The target is a UTRA domain-containing protein from Enterobacteriaceae.

Target sequence: QTLAPLIAVTPSTELYRITGWGALEGHKVFYHETYINLEVAPGFIEQLENHSFSSVWEKCYQKETVVKKLIFKPVRMPGDISKYLGGSAGMPAILIEKHRADQQGNIVQIDIEYWRF

Starting nanobody sequence: DVQLVESGGGLVNPGGSLRLSCAASGRRHHMWTNGWFRQAPGKEREFVVAILKWVGRLDAVSLEGRFTISRDNAKNTVYLQINSLRPEDTAVYYCASTISDKRRDFNTVTGATYWGQGTLVTVSS

Predicted structure:
Amino acid sequence: QTLAPLIAVTPSTELYRITGWGALEGHKVFYHETYINLEVAPGFIEQLENHSFSSVWEKCYQKETVVKKLIFKPVRMPGDISKYLGGSAGMPAILIEKHRADQQGNIVQIDIEYWRF
Amino acid sequence: DVQLVESGGGLVNPGGSLRLSCAASGRRHHMWTNGWFRQAPGKEREFVVAILKWVGRLDAVSLEGRFTISRDNAKNTVYLQINSLRPEDTAVYYCASTISDKRRDFNTVTGATYWGQGTLVTVSS
């Protein structure tokens, strides 16, 4: 839950969270939270009009990135998220946590995703 | 030609909740990024939360998810729900929006084009 120490920033750096959902064939299938240090990526929010979260670093910041840490685990969907997706509270879900690093090993993006089965 | 008018501010106790409204006059407001900023006494105006034109919602992690934005396109109105109010939330709250794709991050004051006049929220002990 405390993600600030994982992103290579000073203690005073403000972190921002982008939340949303994705759909497949008209059905909401996942909820996401994406954490960004906007001090190292000025204009990042603007670039999302034309670039995906995965492509924006290379296309707009000349940073080749890799997923440094990837965690999958089965969980029960938190109630507010399950209602948001149109499902039952506590339904089965897969939690995915991704840590994206630049070429210097600095974490630039963290994604927390809840996918319904 | 776009006017934003906030309402709903007032005096509340710590731990309480408050819902602010921002009524917009103008065409195509629902196609823009909308958000809320605040300015505490003696501090600079700071970003709170936004609904982004092309993606979901943006908020500052330090605010601990206590601020929720929603939009009612039929009423051309944006709302800010503030929960678990603390004395440090005392501020003038401003509704903001942008009309263009000039591509500044909405989390900054310069990223907004239109501003309301503000509504005061006071949290006392």

However plausible they look, all structures and binding effects here are predictions, not measurements.

What is the expected outcome of the binder swaps R57→D + L58→W, where R57 pairs backbones with target T19 and L58 rests against target Y16 and I45? Binding is likely much impaired relative to the parent sequence, the best design so far. No reliable pose emerges, perhaps because tryptophan crowds this part of CDR2, though either swap could be responsible.

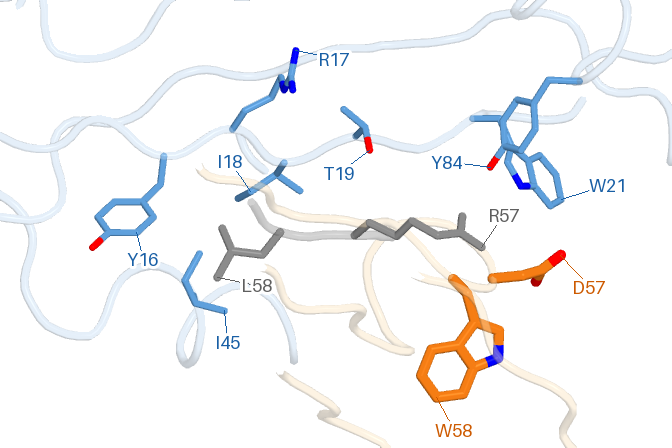
R57→D + L58→W on the parent's pose, with old side chains gray, new ones orange, and target residues including Y16, T19 and I45 blue. Throughout, dashed lines are the polar contacts of just the one model drawn; the description keeps to bonds found in a majority of the models.

How does binding shift with L52→D + R57→Y in CDR2, given that L52 touches target I45 and R57 bonds to target T19? The prediction shifts sharply downward, and the binder cannot be placed with confidence. A charge probably suits the nonpolar side chain of target I45 poorly.

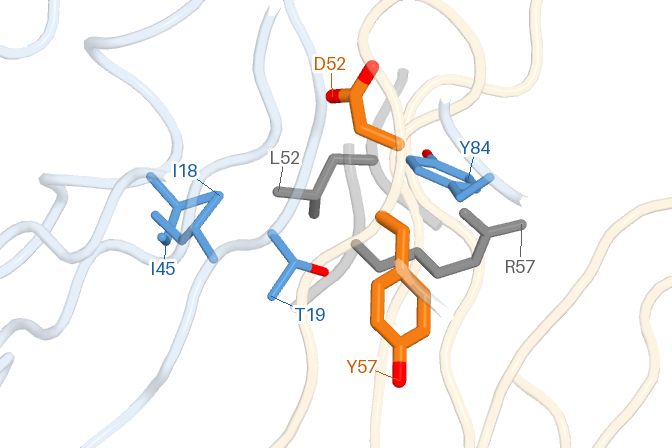
L52→D + R57→Y on the parent's pose, near target T19 and I45.

Does L52→H + R103→F weaken or strengthen the grip, when L52 meets target I45 and R103, in CDR3, grazes target E46? It greatly weakens the predicted grip. The pose is again uncertain; histidine may be too polar to replace leucine here.

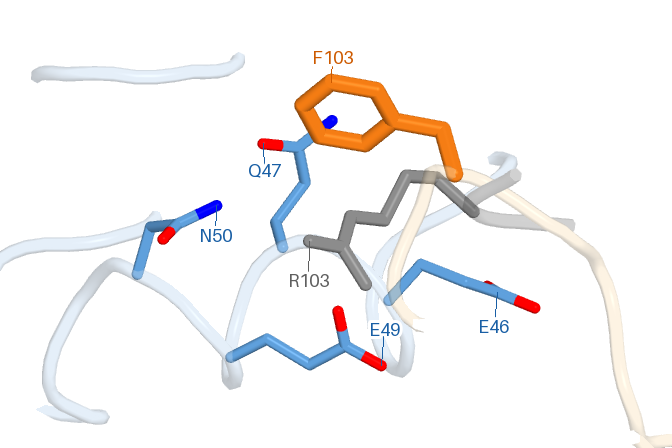
R103→F near target E46, Q47, E49 and N50.

Say we make R57→T + N107→T, where R57 pairs with target T19, while N107 in CDR3 hydrogen-bonds to target Y16 and touches L38: gain, loss or no real change? A predicted gain, and both swaps enter the parent sequence. T57 keeps the backbone bond, while T107 retains only packing against target Y16. Threonine's preference for extended strands may steady the pairing, but the round isolates neither swap.

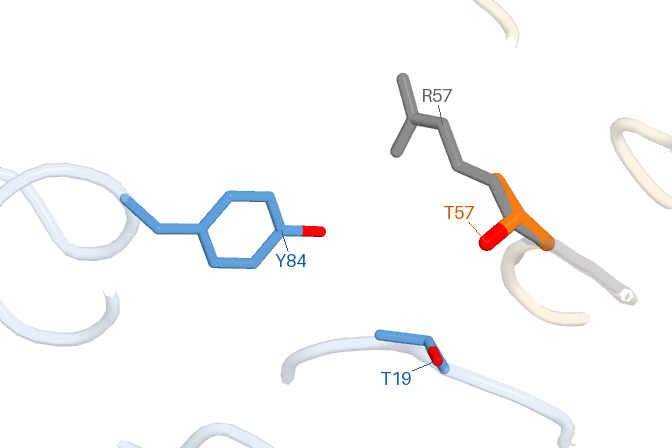
R57→T near target T19 and Y84.

What should we expect of G56→Q + S100→N, given that G56 in CDR2 skims target T19 and G20, and S100 in CDR3 skims target E49? Binding is likely impaired. Q56 reaches target I18, but N100 has no lasting contact and binder V55 loses target I18 and L48. The added side chain may displace its neighbor.

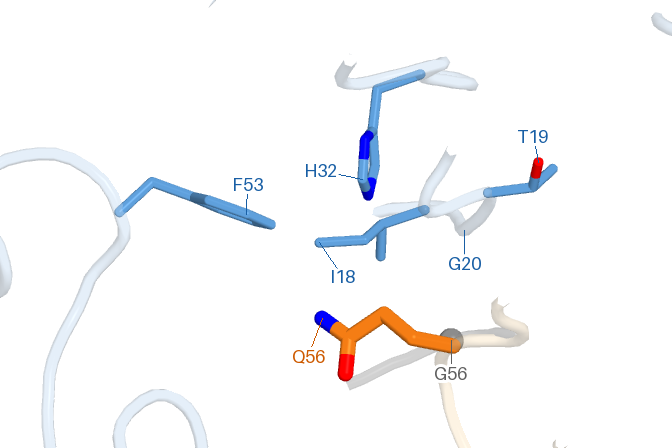
G56→Q near target I18, T19 and G20.

Which way does binding move with R103→L + D105→L in CDR3, where R103 now brushes target Q47 and D105 lies near the like-charged target E46? Downward, in the prediction. L103 leans on target E46, while L105 meets target P42 and makes a backbone hydrogen bond to E46. These seemingly useful contacts do not explain the decline.

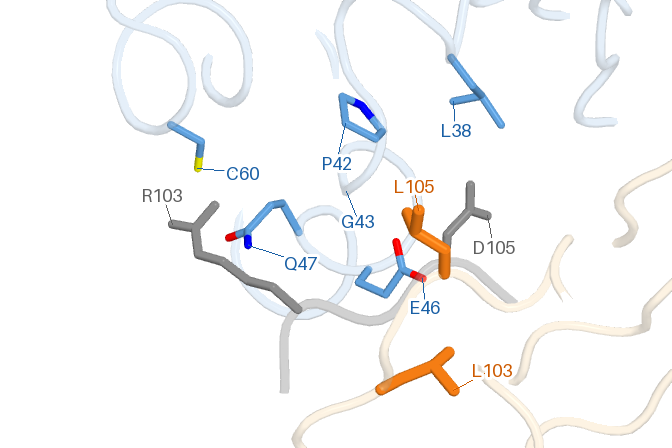
R103→L + D105→L near target P42, E46 and Q47.

Is the grip tighter or looser with L58→E + D105→I, which replaces the leucine against target Y16 and I45 and the aspartate near target E46? It is predicted to be far looser, with no dependable pose. Burying glutamate in a hydrophobic patch is a likely cost.

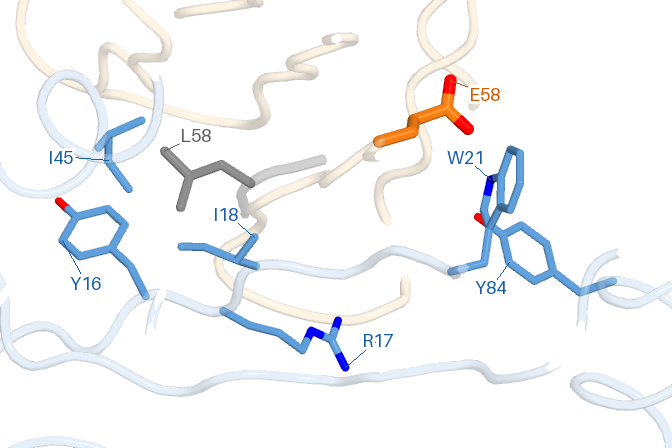
L58→E on the parent's pose, near target Y16, I18 and I45.

Suppose we introduce L52→Y + R103→G, where L52 lies against target I45 and R103 hardly reaches target Q47: gain or loss? A computed gain, so the parent sequence takes both swaps. Y52 keeps target I45 and adds packing and a hydrogen bond to E46. Binder L58 picks up target I18, while G103 stays peripheral. Tyrosine plausibly supplies both a nonpolar face and a hydroxyl for the acid, though glycine may contribute too.

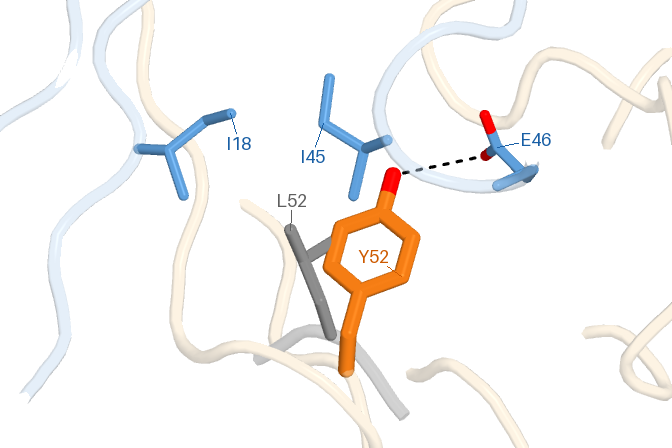
L52→Y near target I18, I45 and E46.

How should L58→Q + F106→V fare, when L58 nestles among target Y16, I18 and I45, and F106 in CDR3 makes a backbone hydrogen bond to target E46? Binding is likely much impaired. V106 keeps that bond, but the pose moves: Q58 loses target I18, and binder W54 loses its bond to target I45 and its packing against E46. Glutamine may be too polar for the patch.

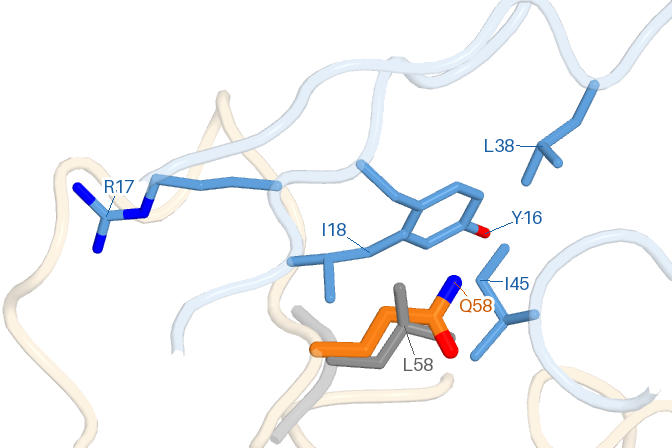
L58→Q near target Y16, I18 and I45.

How does binding respond to G56→L + F106→K, with G56 just reaching target T19 and F106 bonded to target E46? It falls steeply in the prediction. L56 contacts target I18, I45 and L48, but K106 finds no steady partner. Binder W54 loses its hold on target I45 and L48, and binder L58 loses target I18, suggesting that the new leucine competes for occupied space.

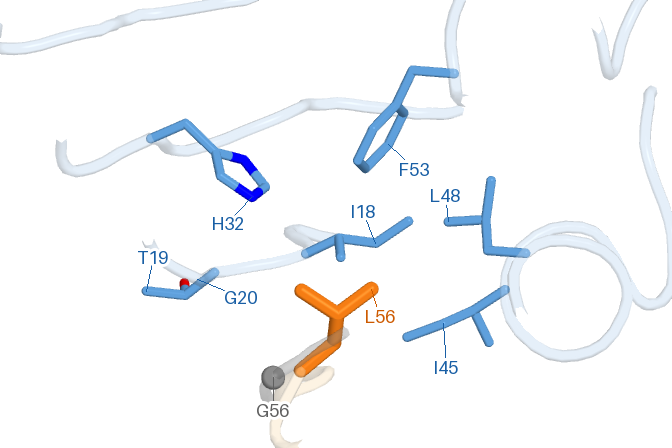
G56→L near target I18, I45 and L48.

Does K102→S + R104→E in CDR3 strengthen or weaken the grip, given that K102 only brushes target Q47 and N50, and R104 target E46? It weakens the modelled grip. S102 makes no stable contact, and E104 still grazes target E46. Losing positive charge beside an acidic surface may contribute.

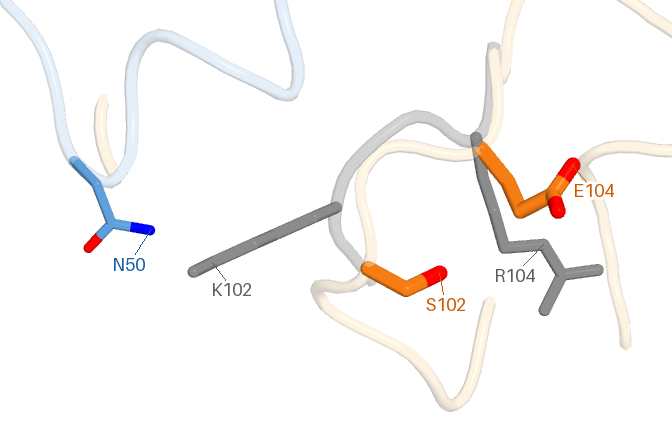
K102→S + R104→E with target N50.

Say we try L58→E + R104→K, changing the leucine among target Y16, I18 and I45 and the arginine skimming target E46: gain or loss? A large predicted loss, without a trustworthy pose. Glutamate at 58 has now fared badly with different partners, which points to buried charge as the problem.

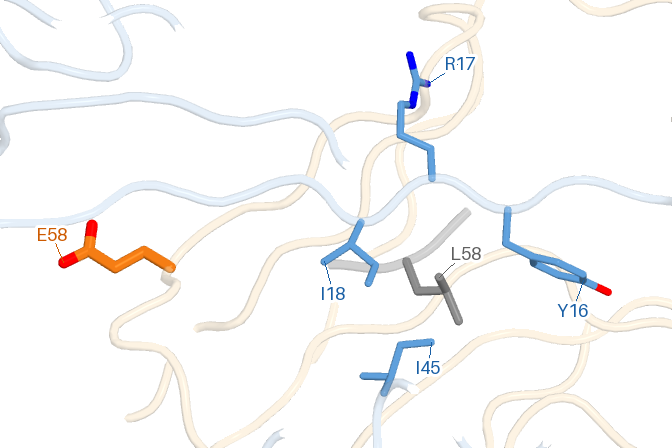
L58→E on the parent's pose, near target Y16, I18 and I45.

What is the outlook for R104→Y + F106→Y, where R104 grazes target E46 and F106 makes a backbone bond to it? Binding is likely much impaired. Y104 settles against target E46, but Y106 loses the bond, and binder W54 and L58 lose target E46 and I18 respectively. The tyrosines may disturb how CDR3 sits beside CDR2.

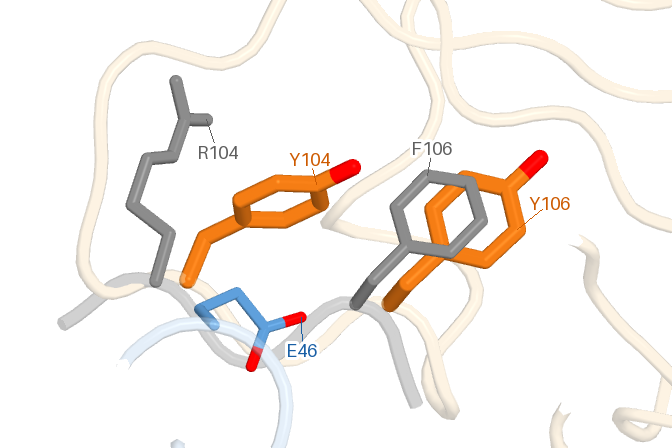
R104→Y + F106→Y with target E46.

Does binding shift with Y52→N + R104→K, when Y52 holds target I45 and E46, and R104 lies at the fringe of E46? Predicted binding shifts far downward. N52 keeps only target I45, and K104 stays marginal. Binder W32 gains target E49, but binder W54 loses contacts with target I45, E46 and L48. Asparagine is probably too small and polar to support this cluster.

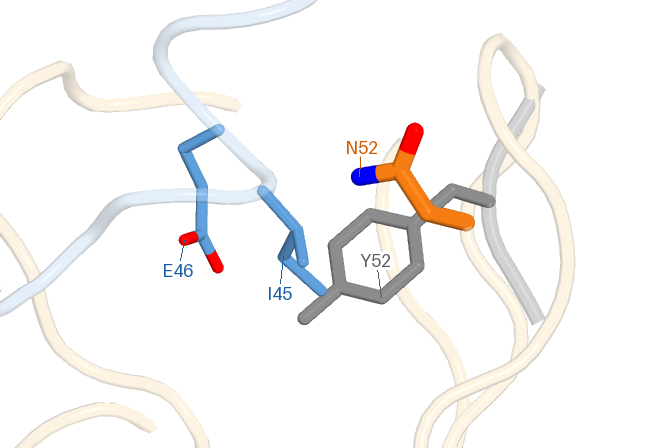
Y52→N near target I45 and E46.

Would L58→I + S100→E tighten or loosen the grip, given that L58 contacts target Y16, I18 and I45, and S100 now hydrogen-bonds to target E49? It loosens the predicted grip. I58 keeps the same partners, whereas E100 loses the bond. Repulsion from target E49 is plausible, though isoleucine's branching may also matter.

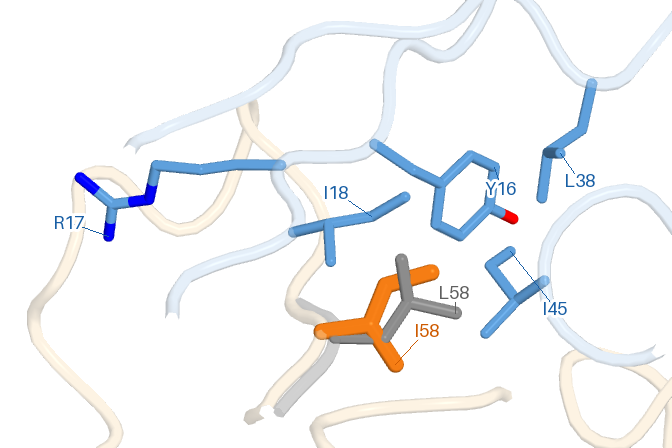
L58→I near target Y16, I18 and I45.

Suppose we build Y52→P + G56→N, replacing the ring against target I45 and E46 and the glycine skimming target T19: gain or loss? A large computed loss, with no convincing pose. Adding proline while removing glycine may distort CDR2.

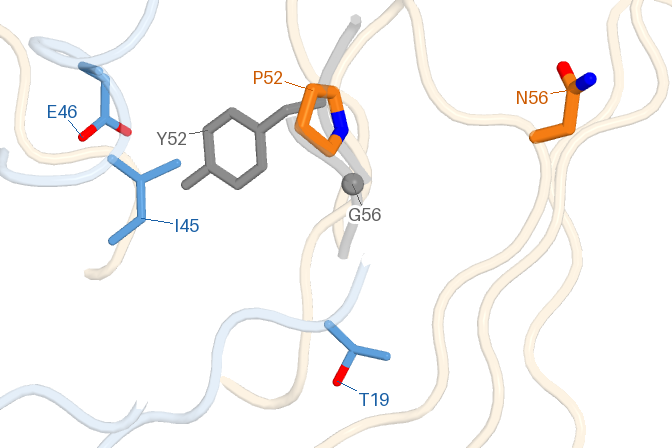
Y52→P + G56→N on the parent's pose, near target T19, I45 and E46.

What outcome is expected for G56→T + D101→N, where G56 lightly touches target T19, and D101 in CDR3 target E46? Binding is likely impaired. T56 stays marginal, while N101 meets target E46 and bonds to E49. Binder K53 gains a salt bridge to target E49, and binder V55 reaches target W21. However, binder W54 loses its bond to target I45 and its packing against E46, which may outweigh these additions.

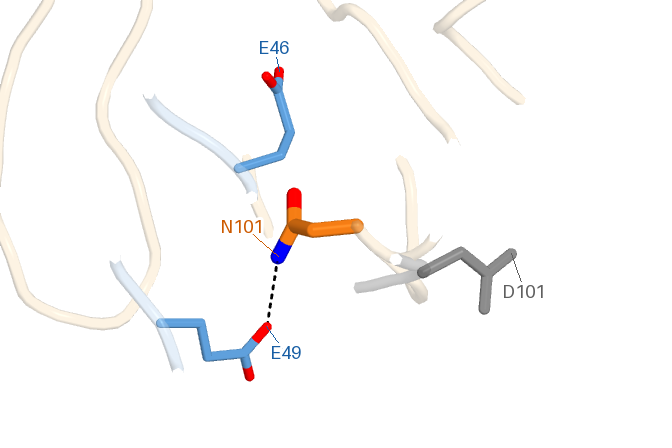
D101→N near target E46 and E49.

The best design overall carries L52→Y + R57→T + R103→G + N107→T. It is predicted to bind far better than the starting nanobody, with a confidently modelled interface.

Final sequence: DVQLVESGGGLVNPGGSLRLSCAASGRRHHMWTNGWFRQAPGKEREFVVAIYKWVGTLDAVSLEGRFTISRDNAKNTVYLQINSLRPEDTAVYYCASTISDKGRDFTTVTGATYWGQGTLVTVSS

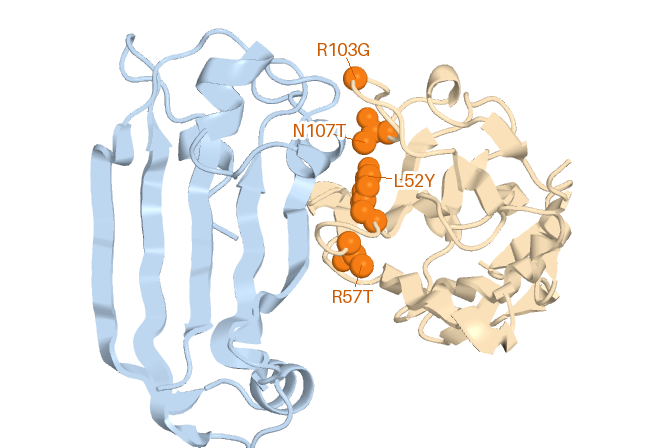
The final complex, with the target pale blue, the binder pale orange and the changed side chains as orange spheres.

Against this target, the predictions favor a binder whose T57, D59 and V61 pair backbones with target T19, R17 and L15, with D59 adding a salt bridge to R17. Binder F47, A60, V61 and T107 gather around target Y16, and binder S62 bonds to target E14. The hydrophobic patch of target Y16, I18, I45 and L48 suits binder W54, V55 and L58. At its acidic edge, the predictions favor tyrosine at 52 and phenylalanine at 106 by target E46, and a small hydroxyl side chain at 100 by target E49.

Because swaps come in pairs, preferences at single positions remain inferences. Still, the predictions favor keeping glycine at 56 and avoiding polar or oversized residues at 58, smaller polar residues or proline at 52, and extra acids near target E46 and E49. They consistently disfavor new contacts that come at the expense of binder W54, V55 or L58.